# Mutational analysis of a nanobody designed against ribosomal protein uS10

The target was small ribosomal subunit protein uS10.

Target sequence: MAGQKIRIRLKAYDHEAIDASARKIVETVTRTGARVVGPVPLPTEKNVYCVIRSPHKYKDSREHFEMRTHKRLIDILDPTPKTVDALMRIDLPASVDVNIQ

Starting nanobody (VHH), numbered sequentially along the chain: QVQLQESGGGLEQAGDSLRLSCAASGLTLSGYSMGWFRQAPGKEREFVAYIMGSSGTTYYTNSVKGRFTISRDNAKNTVYLQMNSLKPEDTAVYYCARPGSRSGYLLMSRLDYWGQGTQVTVSS

Predicted starting complex, target first:
């Protein structure tokens, strides 16, 4: 009867890892009979960093590099105890941050 | 030292009730998700009950739903598992576990802290 929902937010710098992880979650959850919405890509976060490579050398030796954080949202509707058990057993790369609500 | 310590296990008869405790030393439980797991001889460790740190939402494996209740007492830095209507198939070593971060992980592979376990034996 309860319309429970599990919301999963994935974050990673590696878009291949996040997409593979999202697919694994969707496939696993679907096998348990729960309904899935997503994965929905969320806006990519971009951060630019300035790092000094030489601690006592010229300031002109600075480097700039860009980090992009890819995000995916997956909603699982009406999860069953089997759904939760299956989620508990999934193994995802450490490079993929997983937030479950 | 950082550790989780389960207690309250014992020998019970079918239909009895038992409350397990999971006390933490050297780490806080407030705001963290916490889980109870069990392992019977010759079987894989299985999920029993889980409580989300952010929302307090609880999840239970099917075989214990309606009989077991997970709860927490942040003031005592302790998590409990109330086990009612015990059955012989509940016989196992029970473990509590906490993730390394306050992110709401349901993944067993992301649970960094595990207790030593407490034996629960239920005779018919």
């Amino acid at each position: 009867m309860a319309g429970q929902k599990i919301r999963i937010r994935l974050k990673a710098y590696d878009h291949e890892a996040i997409d593979a992880s999202a697919r694994k979650i969707v496939e696993t959850v679907t096998r348990t009979g729960a309904r899935v919405v997503g994965p929905v890509p969320l806006p990519t976060e971009k951060n630019v960093y300035c790092v000094i490579r030489s601690p006592h050398k010229y300031k002109d030796s600075r480097e700039h590099f860009e980090m992009r954080t890819h995000k995916r949202l997956i909603d699982i509707l009406d999860p069953t105890p089997k759904t939760v058990d299956a989620l508990m057993r999934i193994d995802l790369p450490a490079s993929v941050d997983v937030n479950i609500q | 030292q950082v550790q989780l310590q389960e207690s309250g296990g014992g020998l019970e008869q079918a239909g009895d009730s038992l409350r397990l405790s999971c006390a933490a030393s050297g780490l806080t439980l407030s705001g963290y998700s916490m889980g109870w797991f069990r392992q019977a001889p010759g079987k894989e460790r299985e999920f029993v009950a889980y409580i989300m740190g952010s929302s307090g939402t609880t999840y239970y494996t099917n075989s214990v739903k309606g009989r077991f209740t997970i709860s927490r007492d942040n003031a005592k830095n302790t998590v409990y598992l109330q086990m009612n209507s015990l059955k012989p198939e509940d016989t196992a070593v029970y473990y509590c576990a906490r993730p390394g971060s306050r992110s709401g992980y349901l993944l067993m592979s992301r649970l960094d802290y595990w207790g030593q376990g407490t034996q629960v034996t239920v005779s018919s």

All structures and binding effects described here, however plausible, were computed rather than measured.

## Mutant 1

Binder CDR3 was mutated from Leu106 to Lys, Met108 to Leu and Ser109 to Tyr. Leu106 had rested against target Met88 and Ile100, Met108 had met target Met88 through packing and a backbone hydrogen bond, and Ser109 had grazed target Ile90 and Asp91. The mutant was a far poorer predicted binder than the starting design, which remained the reference. No reliable binding arrangement emerged. A lysine charge among nonpolar groups may have been costly, but its effect was not isolated.

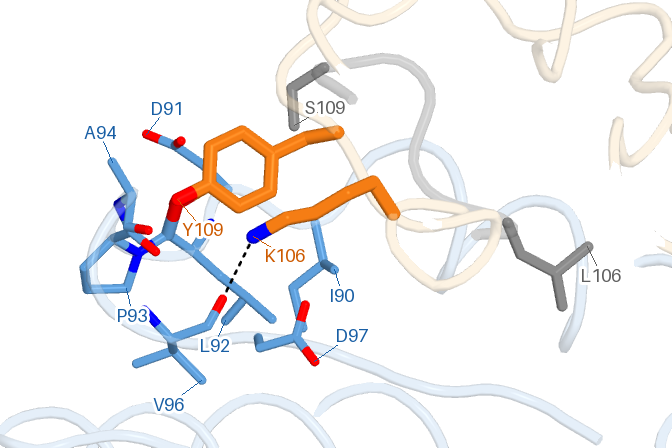
Binder Ser109 to Tyr and Leu106 to Lys, with old side chains in gray, new ones in orange and target residues, including Ile90, Asp91 and Leu92, in blue. Throughout, dashed lines are the polar contacts of just the one model drawn; the discussion ignores those that don't recur across predictions.

## Mutant 2

The binder mutations were Met52 to Thr in CDR2, and Leu106 to Phe and Arg110 to Tyr in CDR3. Met52 had contacted target Ile100, Leu106 had touched target Met88 and Ile100, and Arg110 had hydrogen-bonded to the target backbone at Leu92, Pro93 and Val96. A large predicted loss followed, and the reference was kept. The complex could not be modelled with confidence. Removal of the arginine's hydrogen-bond donors and altered packing around target Ile100 were both possible causes.

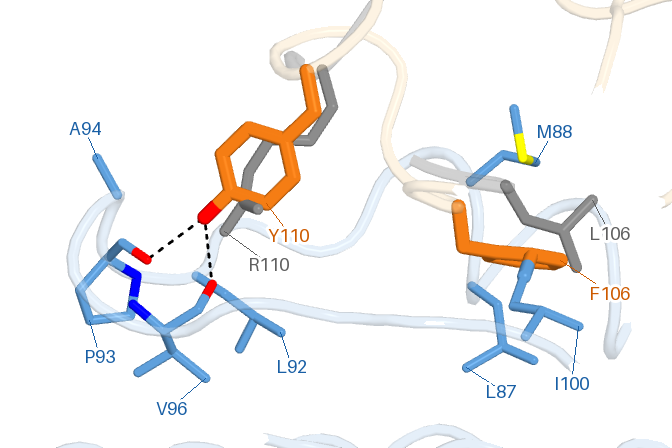
Binder Arg110 to Tyr and Leu106 to Phe, with target Met88, Leu92, Pro93, Val96 and Ile100.

## Mutant 3

Tyr59 to Ile in binder CDR2 was combined with Tyr105 to Trp and Leu107 to Arg in CDR3. Tyr59 had lain against target Ile6 and Val84, Tyr105 against target Val98, and Leu107 against target Leu92. The combination was expected to hurt binding severely and was dropped. The nanobody's placement became uncertain. All the former partners were aliphatic, so the charged arginine was a plausible, though unproven, mismatch.

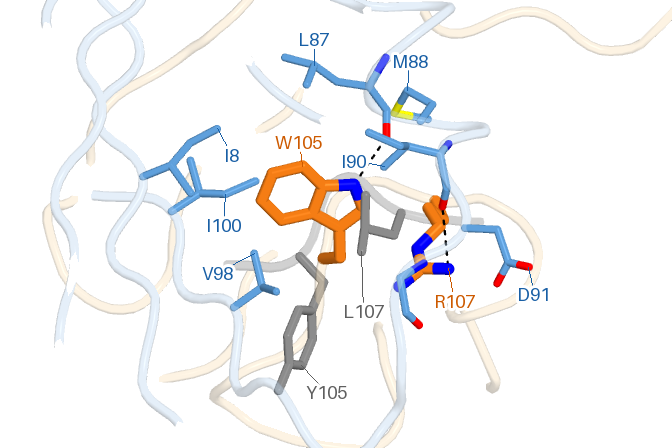
Binder Tyr105 to Trp and Leu107 to Arg, with target Ile90, Leu92, Val98 and Ile100.

## Mutant 4

Binder CDR3 received Tyr105 to Ile, Met108 to Ile and Arg110 to His. The original residues had respectively engaged target Val98, Met88 and the backbone of Leu92, Pro93 and Val96. By the model, this mutant was much less likely to bind, leaving the reference unchanged. No dependable complex was obtained. Histidine was perhaps too short to replace arginine's hydrogen bonds, although the isoleucines could also have contributed.

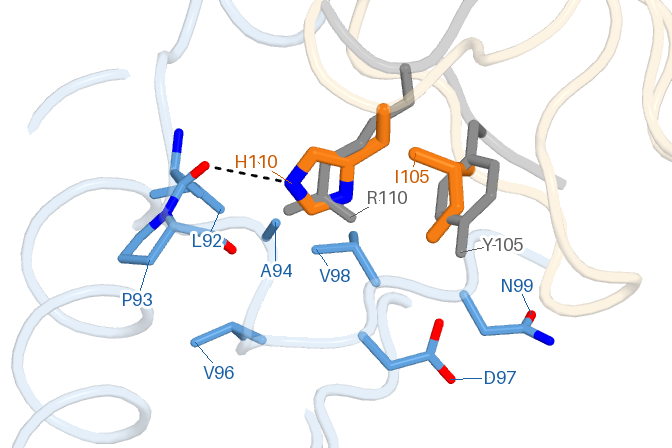
Binder Arg110 to His and Tyr105 to Ile, with target Leu92, Pro93, Val96 and Val98.

## Mutant 5

The single mutation Ser109 to Phe altered a binder CDR3 residue in marginal contact with target Ile90 and Asp91. It produced a large predicted loss and was not retained. The model found no convincing bound arrangement. Despite its sparse contacts, this position probably offered little room for a bulky ring beside the target loop.

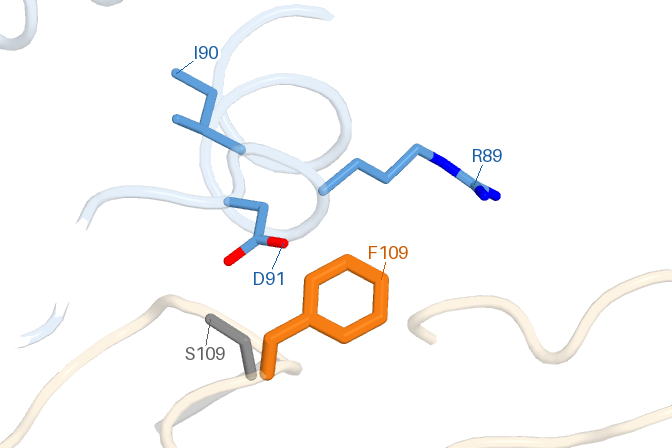
Binder Ser109 to Phe, with target Arg89, Ile90 and Asp91.

## Mutant 6

Thr58 to Ile in binder CDR2 accompanied Tyr105 to Ile and Leu107 to Ile in CDR3. Thr58 had lacked a persistent target contact, whereas Tyr105 had touched target Val98 and Leu107 target Leu92. The mutant was a better predicted binder and became the reference.

Binder Ile107 settled against target Ile90 and Val98, Ile105 only brushed target Val98 and Ile100, and Ile58 still had no stable partner. The branched side chains may have suited this nonpolar surface, but no individual mutation could be credited.

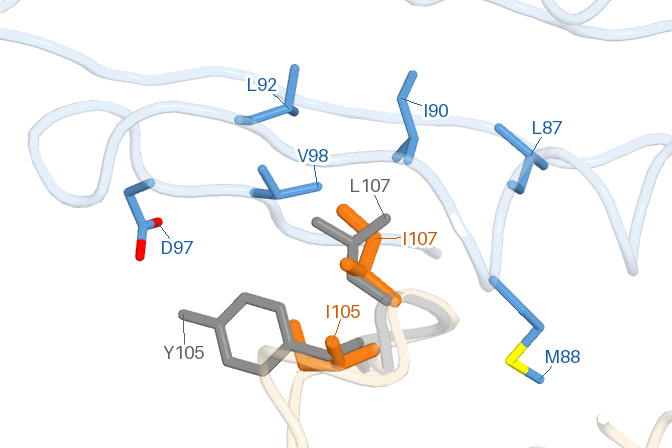
Binder Leu107 to Ile and Tyr105 to Ile, with target Ile90, Leu92 and Val98.

## Mutant 7

Arg110 to Tyr was tested alone, replacing the binder CDR3 residue that hydrogen-bonded to the backbone of target Leu92, Pro93 and Val96. The mutant was a far poorer predicted binder than the reference and was discarded. It could not be placed reliably on the target. Arginine can donate hydrogen bonds to several carbonyls at once, and tyrosine, like the histidine in mutant 4, probably could not reproduce that arrangement.

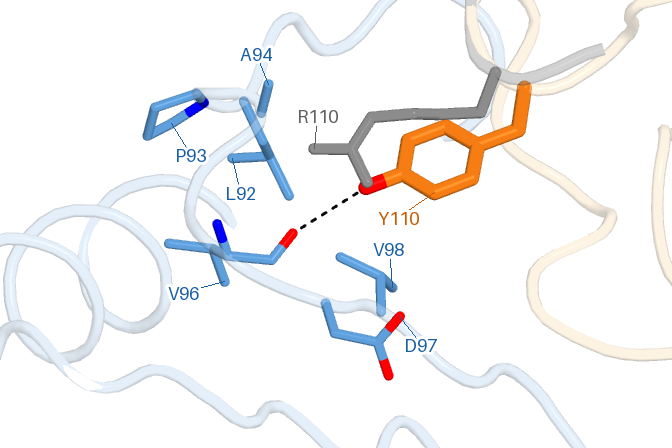
Binder Arg110 to Tyr, with target Leu92, Pro93, Ala94 and Val96.

## Mutant 8

In binder CDR2, Tyr50 to Met replaced a ring lying against target Met88. This was expected to hurt binding, so tyrosine was kept. Met50 still reached target Met88, but other contacts shifted. Binder Tyr59 exchanged target Ile6 for Pro79, binder Asn62 lost target Pro81, and the backbone hydrogen bond with target Ile100 passed from binder Gly104 to Ser103. The rigid ring may have positioned the interface better than a flexible methionine.

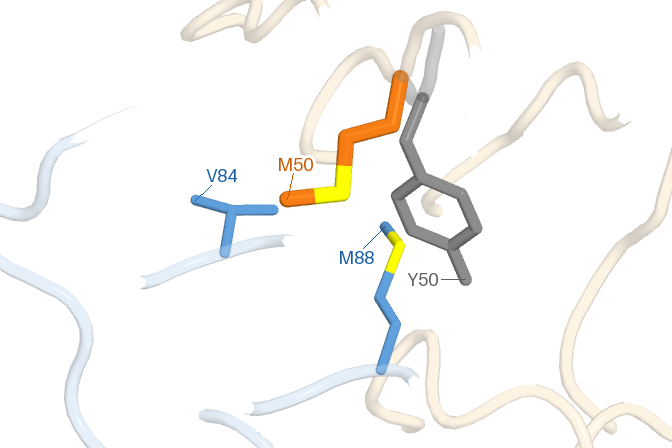
Binder Tyr50 to Met, with target Val84 and Met88.

## Mutant 9

Consecutive binder CDR3 residues were mutated: Ser103 to Tyr, Gly104 to Gln and Ile105 to Val. Ser103 had grazed target Asn99, Gly104 had shared a backbone hydrogen bond with target Ile100, and Ile105 had skimmed target Val98 and Ile100. Predicted binding was essentially unchanged, and the reference stood.

Tyr103 packed against target Asn99 and Val105 against target Val98, while Gln104 lacked the backbone bond and only brushed target Asn99. The added packing may have offset the missing bond.

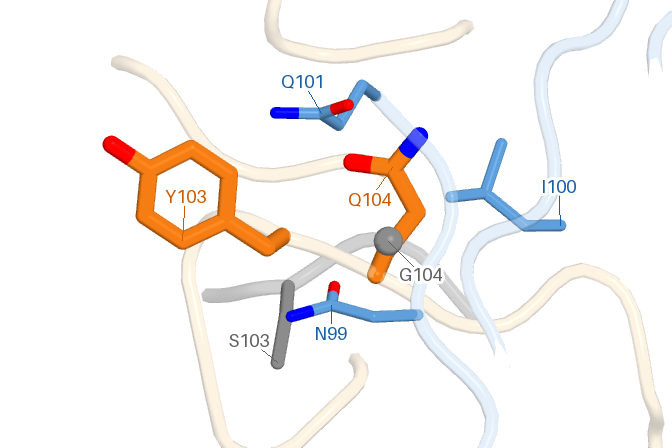
Binder Gly104 to Gln and Ser103 to Tyr, with target Asn99, Ile100 and Gln101.

## Mutant 10

This mutant carried Thr57 to Ser and Tyr59 to Ser in binder CDR2, with Ser103 to His in CDR3. Thr57 had no consistent target partner, Tyr59 had covered target Ile6 and Val84, and Ser103 had lightly touched target Asn99. The predicted loss was large, and none of the mutations was kept. No trustworthy complex resulted. Because position 103 had accommodated tyrosine in mutant 9, removal of the Tyr59 ring seemed the likelier cause.

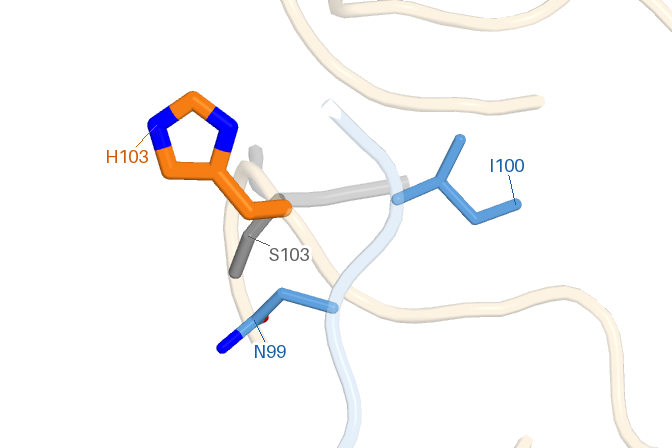
Binder Ser103 to His, with target Asn99 and Ile100.

## Mutant 11

Met52 to Leu in binder CDR2 joined Gly104 to Pro and Ile105 to Val in CDR3. Met52 had packed against target Ile100, Gly104 had bonded to its backbone, and Ile105 had grazed it and target Val98. By the model, the mutant was about as likely to bind as the reference, which was retained.

Leu52 contacted target Gln101, and Val105 had no lasting contact. Pro104 lay against target Asn99 and Ile100 and preserved the backbone bond, presumably through its carbonyl, since proline has no amide hydrogen. Packing gains and losses may have cancelled.

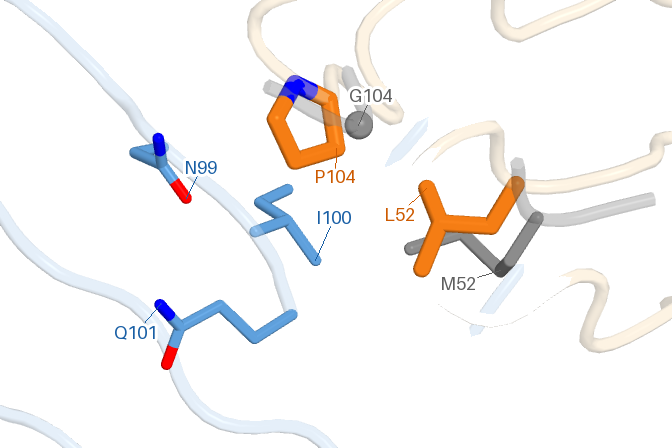
Binder Gly104 to Pro and Met52 to Leu, with target Asn99, Ile100 and Gln101.

## Mutant 12

Ser103 to Gly removed a binder CDR3 side chain at a point of slight contact with target Asn99. The result was a predicted gain, and this mutant became the reference.

Gly103 still only skimmed target Asn99. Elsewhere, binder Ser54 gained a hydrogen bond to the backbone of target Ile100, and binder Leu106 gained packing against target Leu87. Glycine's conformational freedom may have allowed the neighboring loops to seat more closely.

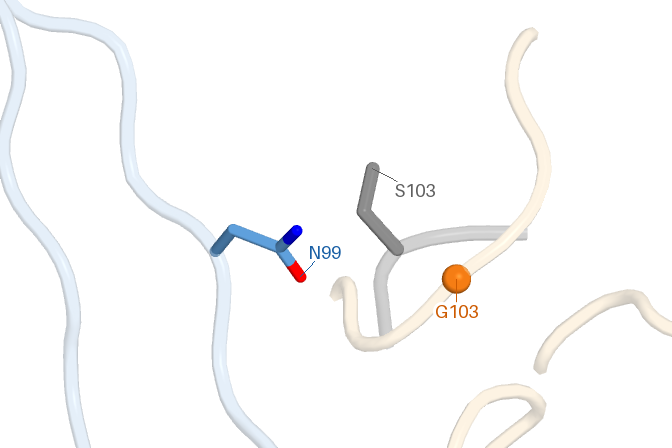
Binder Ser103 to Gly, with target Asn99.

## Mutant 13

The binder received Tyr50 to Trp in CDR2, and Ile105 to Pro and Met108 to Val in CDR3. Tyr50 and Met108 had both engaged target Met88, while Ile105 had brushed target Val98. Together the mutations were expected to hurt binding greatly and were set aside.

Trp50 and Val108 preserved the contacts with target Met88, and Pro105 lay against target Val98 and Ile100. However, binder Phe47 lost target Asp85, and binder Ser54 and Gly104 lost their bonds to target Ile100, which bonded to Gly103 instead. The loops had possibly shifted, but the contacts did not explain so large an effect.

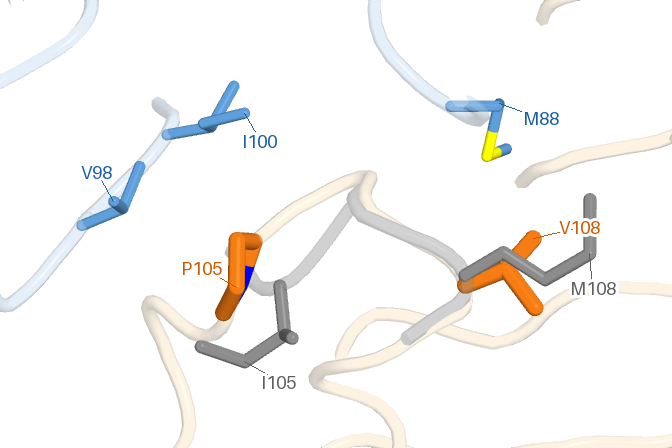
Binder Met108 to Val and Ile105 to Pro, with target Met88, Val98 and Ile100.

## Mutant 14

Met34 to Thr in binder CDR1 was combined with Arg102 to Ser and Ile107 to Leu in CDR3. Only Ile107 had held steady contacts, with target Ile90 and Val98. The model rated the mutant more likely to bind, making it the new reference.

The restored Leu107 touched target Leu92 and Val98, Ser102 grazed target Asn99, and Thr34 had no stable partner. Binder Leu106 lost contact with target Val84. These changes did not reveal which mutation was responsible.

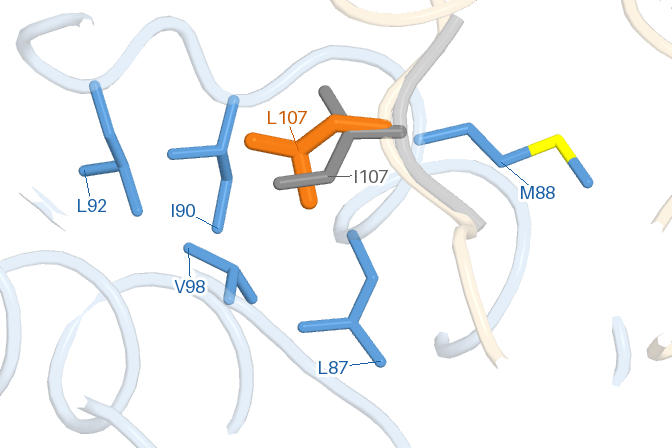
Binder Ile107 to Leu, with target Ile90, Leu92 and Val98.

## Mutant 15

Tyr50 to Ile and Tyr59 to Leu in binder CDR2 accompanied Leu107 to Trp in CDR3. Tyr50 had contacted target Met88, Tyr59 target Ile6 and Val84, and Leu107 target Leu92 and Val98. This was a much poorer predicted binder, and the reference stood. Its bound position was unresolved. Every replacement was hydrophobic, suggesting that shape also mattered, whether through loss of the CDR2 rings or crowding by tryptophan.

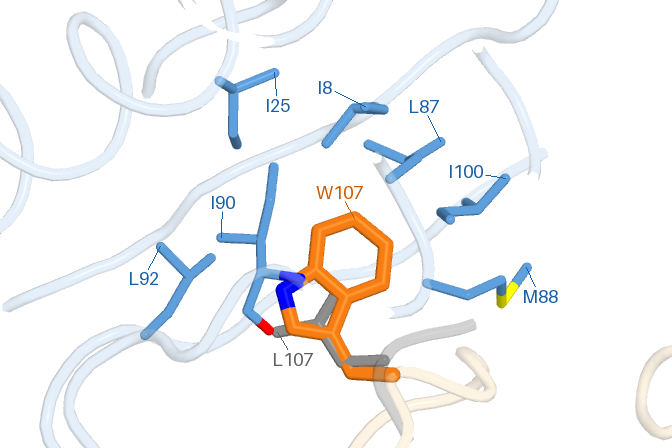
Binder Leu107 to Trp, with target Leu87, Met88, Ile90 and Leu92.

## Mutant 16

The binder mutations were Ser54 to Ala in CDR2, and Gly104 to Ile and Ser109 to Asn in CDR3. Ser54 and Gly104 had hydrogen-bonded to the backbone of target Ile100, and Ser109 had lightly touched target Ile90 and Asp91. A large predicted loss left the reference in place. No confident structure was obtained. Loss of the Ser54 hydroxyl, β-branching at position 104 or extra bulk at 109 could each have contributed.

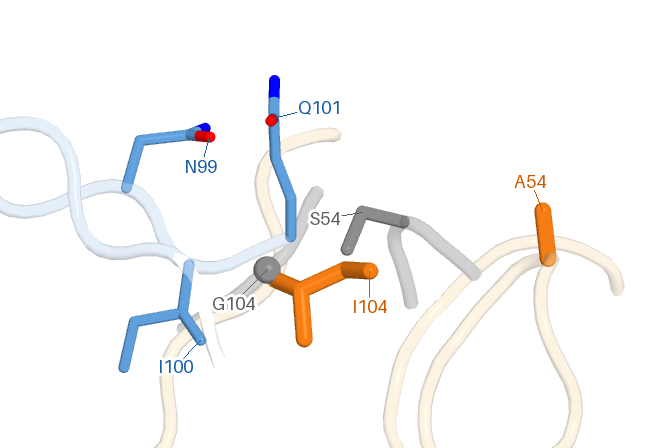
Binder Gly104 to Ile and Ser54 to Ala, with target Asn99, Ile100 and Gln101.

## Mutant 17

Ile105 to Ser changed a binder CDR3 residue in glancing contact with target Val98 and Asn99. It was expected to hurt binding and was not carried forward. Ser105 brushed target Val98 and Ile100, and binder Met52 gained target Gln101, but binder Ser54 lost its bond to target Ile100 and Leu107 lost target Val98. An aliphatic side chain here may have supported neighboring contacts, consistent with the tolerance of valine in mutants 9 and 11.

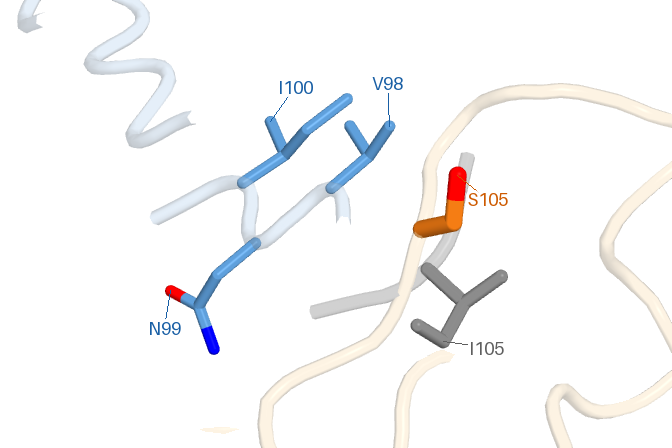
Binder Ile105 to Ser, with target Val98, Asn99 and Ile100.

## Mutant 18

Ser54 to Ala in binder CDR2 was combined with Gly104 to Ile and Leu106 to Val in CDR3. Ser54 and Gly104 had bonded to the backbone of target Ile100, while Leu106 had nestled against target Leu87, Met88 and Ile100. By the model, the mutant was far less likely to bind, and the reference was kept. No reliable complex emerged. Valine may have been too short, although the mutations shared with mutant 16 could also have accounted for the result.

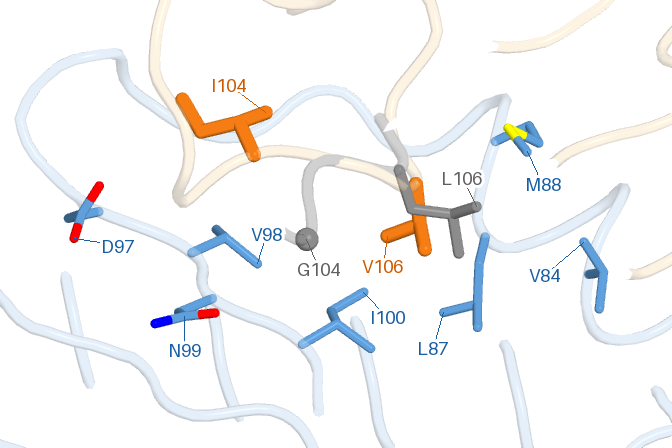
Binder Leu106 to Val and Gly104 to Ile, with target Leu87, Met88, Asn99 and Ile100.

## Final design

Mutant 14 was the best design overall and a far better predicted binder than the start, with a moderately confident modelled interface. It carried Met34 to Thr, Thr58 to Ile, Arg102 to Ser, Ser103 to Gly and Tyr105 to Ile.

Final sequence: QVQLQESGGGLEQAGDSLRLSCAASGLTLSGYSTGWFRQAPGKEREFVAYIMGSSGTIYYTNSVKGRFTISRDNAKNTVYLQMNSLKPEDTAVYYCARPGSSGGILLMSRLDYWGQGTQVTVSS

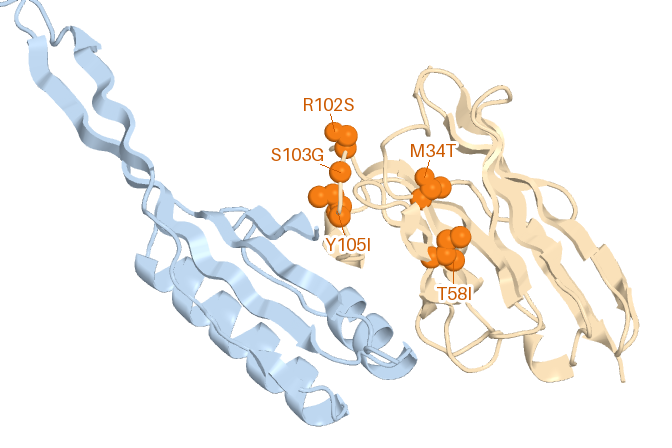
The final complex, with the target in pale blue, the binder in pale orange and side chains that differ from the start as orange spheres.

## What the predictions favored

The predictions favored a closely fitted nonpolar surface around Met88 of the target helix, supplied by binder Phe37, Phe47, Tyr50, Leu106 and Met108. Binder Tyr59 extended it to target Ile6 and Val84, and Leu107 to target Leu92 and Val98. The preferred designs had tyrosine at binder positions 50 and 59 and medium-sized aliphatic side chains at 105 to 107.

Polar contacts were largely directed at the target backbone. Binder Arg110 held the target loop at Leu92, Pro93 and Val96, while binder Ser54 and Gly104 bonded to the target strand at Ile100. Framework Glu44 added a salt bridge to target Arg89. Glycine was favored at binder position 103, probably for its flexibility, and a small serine at 109.

Single binder mutations argued against a bulky ring at 109, tyrosine at 110, methionine at 50 and serine at 105. Combined mutations suggested, less firmly, avoiding positive charge at 106 or 107, removal of the Tyr59 ring, and alanine at 54 together with isoleucine at 104.